The target is a cation efflux protein cytoplasmic domain-containing protein from Oscillatoriales: MAIAPEAIQDIVMQVPGVINCHKIASRGLVGRQVFIEMHLIVEAKNVENAHKITEDVEVHLRQRFGSVRVSIHVEPITYQSDQISF

The starting binder is a nanobody: QVQLVESGGGLVQPGGSLRLSCAASGFIFNINIMGWYRQAPGKQRELVARFFSNGTTNYADSVKGRFTISGDNAKNTVYLQMNSLKPEDTAVYYCNALRQPEDDPSLFYRYWGQGTQVTVSS

Residues are numbered sequentially along each chain, without an antibody numbering scheme. The site spans a target helix bearing Met13 and Gln14, the loop and strand from Val15 to His22, strand residues Ile41 and Glu43, and the stretch from Glu75 to Asp82. The binder's CDR2 covers target Met13 and Ile19, its framework residue Tyr37 hydrogen-bonds to target Glu43, and its CDR3 pairs backbone to backbone with target Thr78 and Gln80. All structures and binding effects are computed, and none is measured. Every substitution is in the binder and is compared with the current lead, initially the starting sequence.

Grafting Ser106→Phe and Phe108→Ile onto the starting design loosens its predicted grip on the target. Both original residues belong to the CDR3 backbone pairing, with Ser106 also touching target Ile41 and Phe108 resting against Ile19 and Ile77. The variant cannot be placed reliably. Crowding at 106 and loss of the ring at 108 are both plausible causes, and this trial cannot separate them.

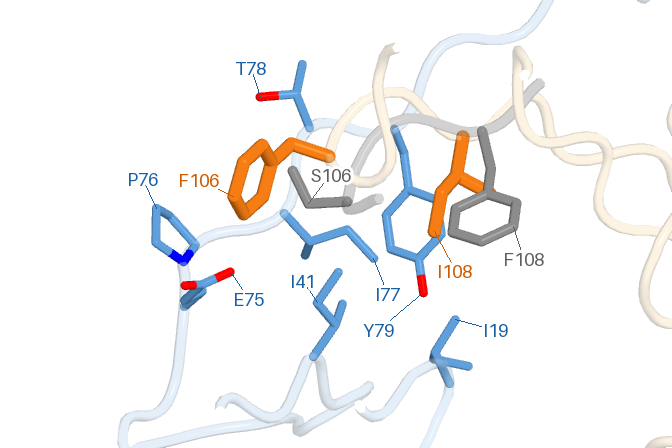
Ser106→Phe and Phe108→Ile near target Ile19, Ile41, Ile77 and Thr78, with old side chains gray, new ones orange and target residues blue. Each close-up shows one of several predicted models, with close polar atoms joined by dashes; the text counts only contacts that most of the models share.

Consider Ile33→Leu in CDR1, which is predicted to worsen binding. Ile33 only grazes target Ile19, yet the leucine variant has no dependable binding arrangement. So light a contact does not explain the result, although the β-branched shape of isoleucine may help support neighboring binder residues.

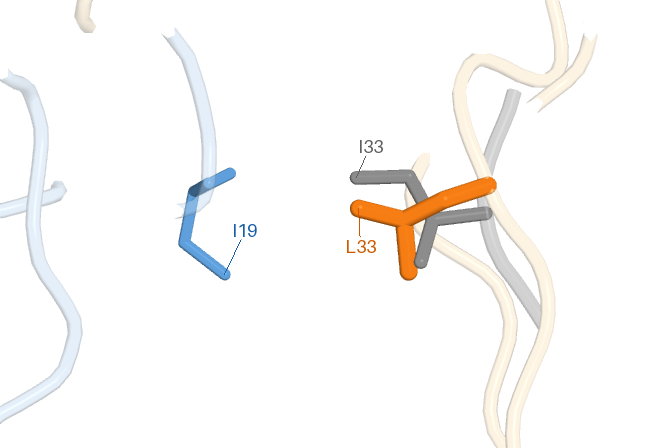
Ile33→Leu beside target Ile19.

Relative to the current lead, Asn58→Lys in CDR2 seems in the model to strongly disfavor complex formation. Asn58 hydrogen-bonds to the backbone of target Met13 and lies against Gln14 and Pro16. The variant's position on the target is uncertain, but a long, charged lysine probably cannot reproduce the close fit of the short amide.

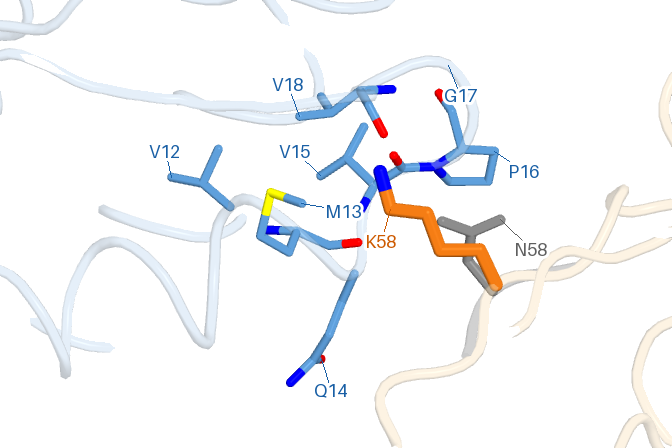
Asn58→Lys, laid onto the earlier design's pose, beside target Met13, Gln14, Val15 and Pro16.

Predicted binding, given Tyr109→Phe in CDR3, stays about level. Phenylalanine gives up the hydrogen bond to target Gln80 but retains contact with Gln80 and Ser81 and reaches Asp82. The hydroxyl therefore appears dispensable. With no clear gain, the lead keeps Tyr109.

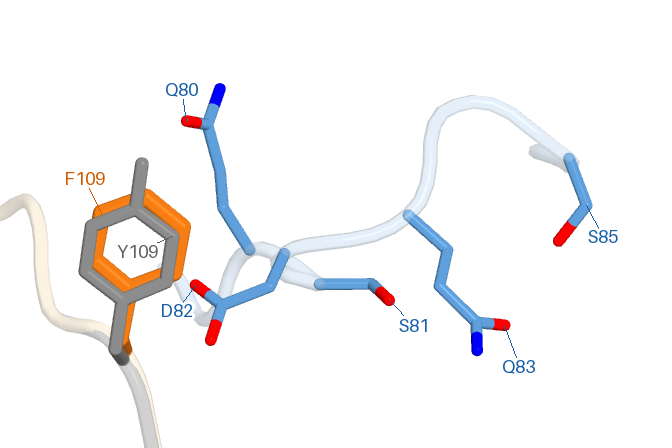
Tyr109→Phe next to target Gln80, Ser81 and Asp82.

Grafting Phe108→Asn onto the current lead greatly loosens its modelled grip. The phenylalanine ring covers target Ile19 and Ile77, while its backbone bonds to Thr78 and Gln80. With asparagine, no convincing complex emerges. A small polar side chain likely leaves the two isoleucines poorly covered, which may also unsettle the backbone pairing.

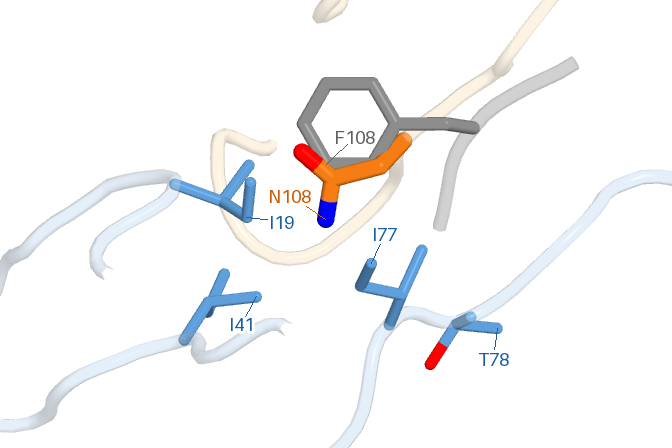
Phe108→Asn near target Ile19, Ile41, Ile77 and Thr78.

Consider Phe108→Tyr, which is expected to improve binding. Tyrosine preserves the contacts with target Ile19 and Ile77 and both backbone links, and it adds a hydrogen bond to Asn20. The gain plausibly comes from keeping the ring on the hydrophobic patch while offering a hydroxyl to its polar rim. This variant becomes the current lead.

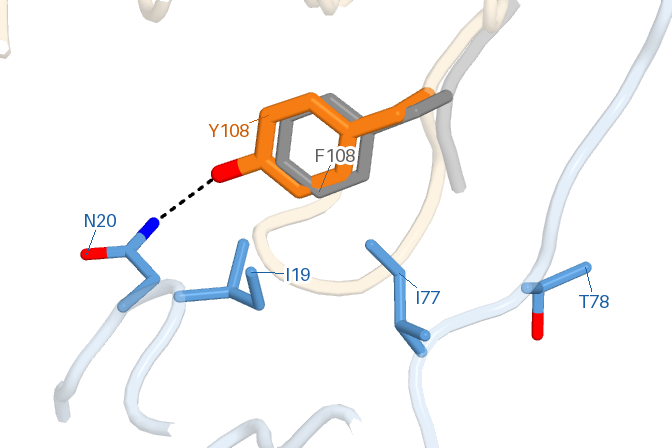
Phe108→Tyr among target Ile19, Asn20, Ile77 and Thr78.

Relative to the new lead, the CDR3 pair Gln100→Asn and Tyr108→Leu seems to strongly disfavor the modelled complex, and no trustworthy placement is found. Gln100 only brushes target Asn20, whereas Tyr108 bonds to it and covers Ile19 and Ile77. Loss of the ring is the likelier cause, consistent with the other nonaromatic variants at 108, but a contribution from Asn100 cannot be excluded.

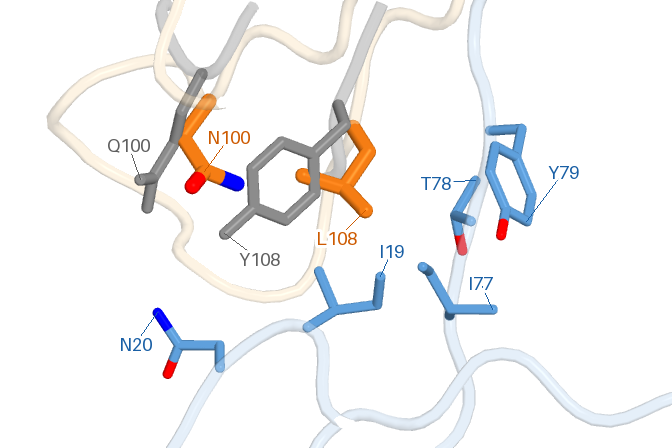
Gln100→Asn and Tyr108→Leu near target Ile19, Asn20 and Ile77.

Computed binding, given Thr56→Ser in CDR2, is essentially level. Threonine sits against target Met13, while serine, one methyl group smaller, makes only glancing contact with Met13 and Asp10. That methyl apparently contributes little, and the substitution is not adopted.

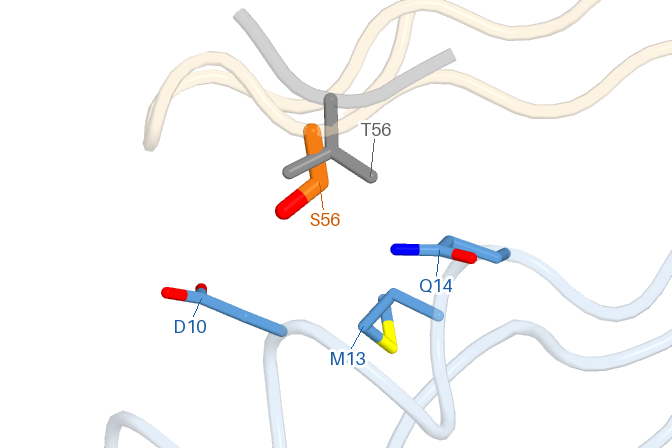
Thr56→Ser beside target Asp10, Met13 and Gln14.

Grafting Asn58→Ile onto the current lead weakens its predicted hold. Isoleucine still touches target Gln14 and Pro16 but loses the Val15 contact and cannot hydrogen-bond to the Met13 backbone. Binder Arg50 also loses contact with Ile19, as does Thr56 with Met13. Together with the lysine result, this suggests that a compact polar group at 58 helps seat CDR2 as a whole.

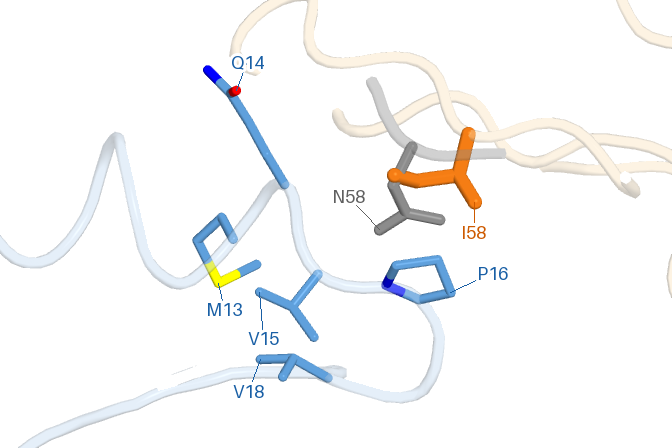
Asn58→Ile against target Met13, Gln14, Val15 and Pro16.

Consider Tyr109→Leu with Tyr111→Arg, a CDR3 pair that tends to worsen computed binding. Leu109 keeps the contact with target Gln80 but not Ser81. Tyr111 hydrogen-bonds to Asp82 and leans on Asp82 and Gln83, whereas arginine scarcely reaches Asp82 despite their opposite charges. Flat rings may suit this stretch better, though neither substitution can be blamed alone.

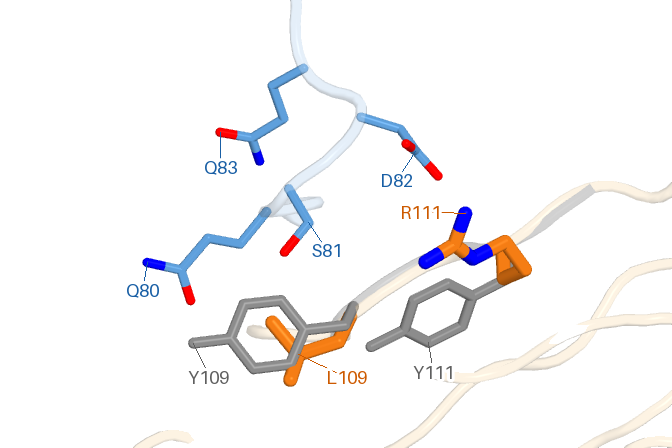
Tyr109→Leu and Tyr111→Arg along target Gln80, Ser81, Asp82 and Gln83.

Relative to the current lead, Arg110→Asn in CDR3 seems to leave predicted complex formation unaffected. Asparagine loses a salt bridge to target Glu43 and a hydrogen bond to Tyr79, yet still rests against Tyr79. Those polar interactions may barely repay the cost of shedding water. Arg110 stays in the lead.

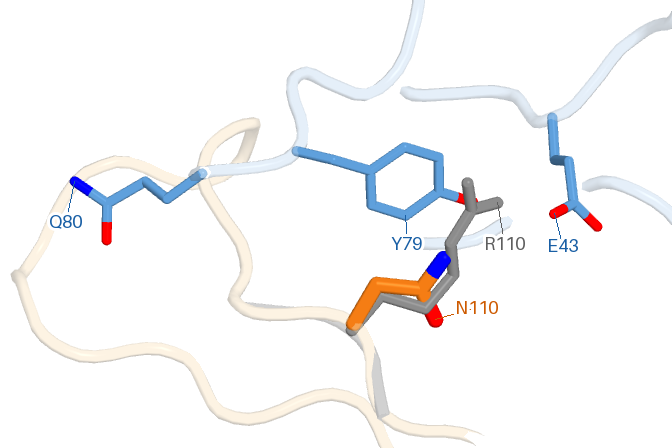
Arg110→Asn near target Glu43, Tyr79 and Gln80.

Expected binding, given Leu107→Asp in CDR3, holds steady. Leucine lies across target Thr78 and Gln80, whereas aspartate hydrogen-bonds to both, and binder Ser106 gains a backbone hydrogen bond to Thr78. These polar neighbors seem to accept either kind of side chain, and the lead is unchanged.

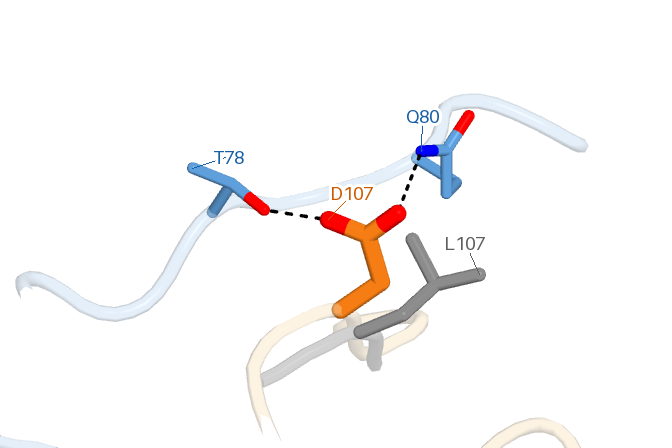
Leu107→Asp beside target Thr78 and Gln80.

Grafting Asn54→Phe in CDR2 and Pro101→Ser in CDR3 onto the current lead improves its predicted grip. Asn54 only skims target Asp10, while phenylalanine settles against Met13, whose flexible, sulfur-containing side chain suits an aromatic partner. Neither residue at 101 contacts the target consistently in this comparison, and binder Arg99 loses a salt bridge to Asp82. Better coverage of Met13 is a reasonable explanation, but a change in CDR3 flexibility could also contribute. Both substitutions are carried forward.

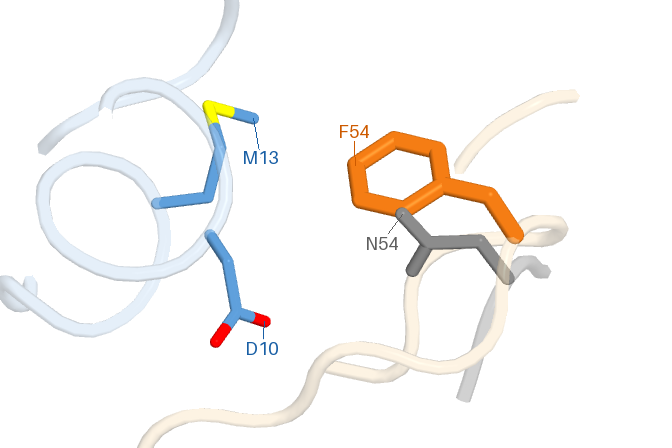
Asn54→Phe near target Asp10 and Met13.

Consider Arg110→Lys, which is predicted to worsen binding. Lysine keeps the contact with target Tyr79 and forms a salt bridge to Glu43, but drops the hydrogen bond to Tyr79. Elsewhere, binder Tyr108 gains contact with Tyr79, and Tyr37 loses its packing against Glu43. The lost hydrogen bond is an insufficient explanation, since asparagine also lacked it without penalty in an earlier lead. Lysine may instead disturb the arrangement around Glu43.

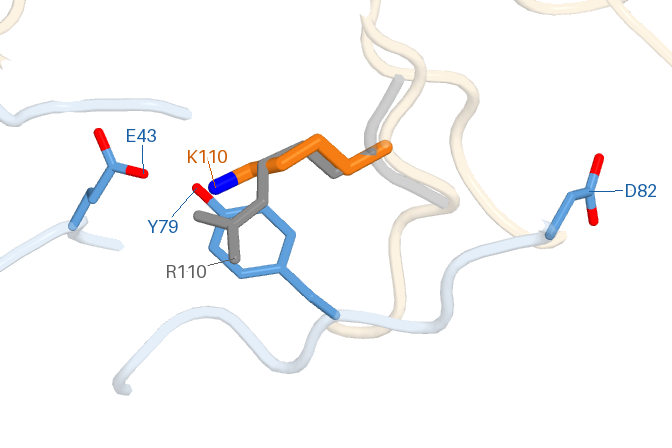
Arg110→Lys among target Glu43, Tyr79 and Asp82.

Relative to the current lead, Tyr109→Phe seems to make little difference to the modelled association. As in the earlier background, the hydrogen bond to target Gln80 disappears and the ring spreads over Gln80, Ser81 and Asp82. The broader contact may offset the missing bond, and Tyr109 is again retained.

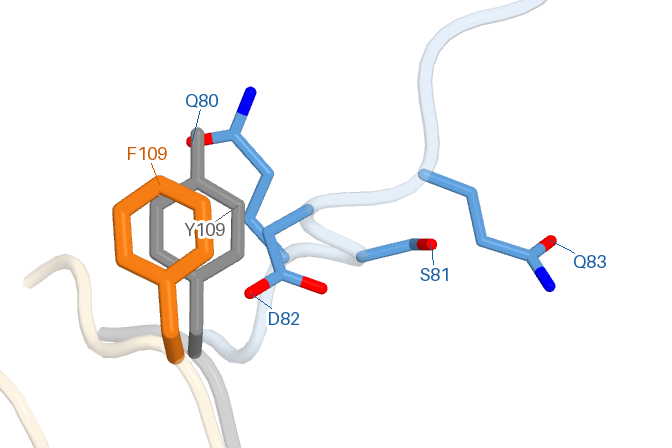
Tyr109→Phe alongside target Gln80, Ser81 and Asp82.

Predicted binding, given Glu102→Gly in CDR3, rises. Neither residue makes a lasting contact with the target, and the one addition is between binder Asn58 and target Pro16, so the contacts do not readily explain the gain. Glycine may let the loop turn more easily, or removing a negative charge may ease the approach to a site containing several acidic residues. The variant becomes the current lead.

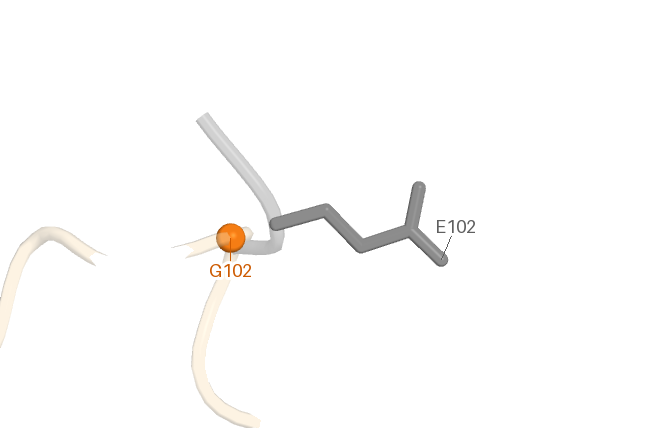
Glu102→Gly, with no target residue close enough to be drawn.

Grafting Leu107→Ile onto the current lead leaves its computed grip about the same. Isoleucine keeps the contact with target Gln80 and loses Thr78, while binder Leu47 gains contact with Pro16 and Tyr111 gains a hydrogen bond to Asp82. As with aspartate, the position appears tolerant, and Leu107 remains.

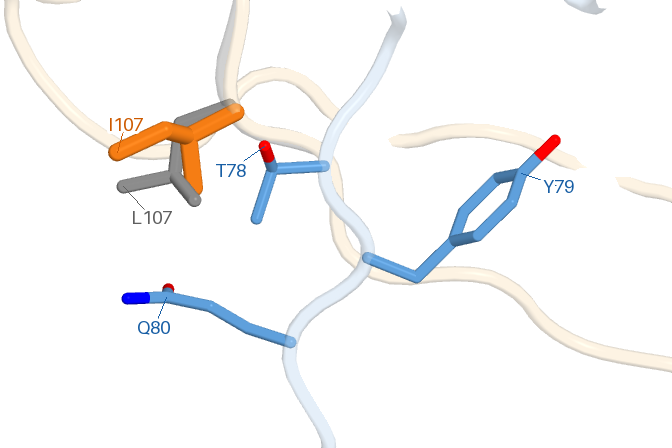
Leu107→Ile near target Thr78, Tyr79 and Gln80.

The best design overall carries Asn54→Phe, Pro101→Ser, Glu102→Gly and Phe108→Tyr. It is predicted to bind far better than the starting nanobody, although its interface is modelled with only moderate confidence. In this final model, binder Ser101 also hydrogen-bonds to target Gln80.

Final sequence: QVQLVESGGGLVQPGGSLRLSCAASGFIFNINIMGWYRQAPGKQRELVARFFSFGTTNYADSVKGRFTISGDNAKNTVYLQMNSLKPEDTAVYYCNALRQSGDDPSLYYRYWGQGTQVTVSS

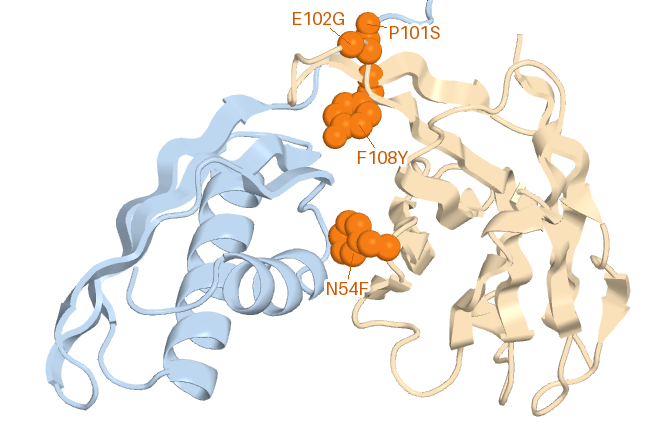
The whole final complex, with the target pale blue, the binder pale orange and the side chains that differ from the start shown as orange spheres.

The predictions favor a binder that covers the target's exposed hydrophobic residues while satisfying the polar groups beside them. Position 108 is best served by tyrosine, which spans target Ile19 and Ile77 and bonds to Asn20, within a CDR3 segment paired to the backbone of Thr78 and Gln80. Position 58 favors asparagine for its bond to the Met13 backbone. Binder Ile33, Phe52 and Leu98 supply nonpolar contact with Ile19, and Phe52 and Phe54 cover Met13, although Phe54 was tested only alongside Ser101. Binder Tyr37 and Arg50 engage Glu43 but were never varied. Glycine is preferred to glutamate at 102.

There is latitude for serine at 56, aspartate or isoleucine at 107, phenylalanine at 109 and asparagine at 110. The predictions argue against giving up the ring at 108, replacing both tyrosines at 109 and 111 with leucine and arginine, and placing lysine or isoleucine at 58. They also disfavor two apparently conservative substitutions, Ile33→Leu and Arg110→Lys.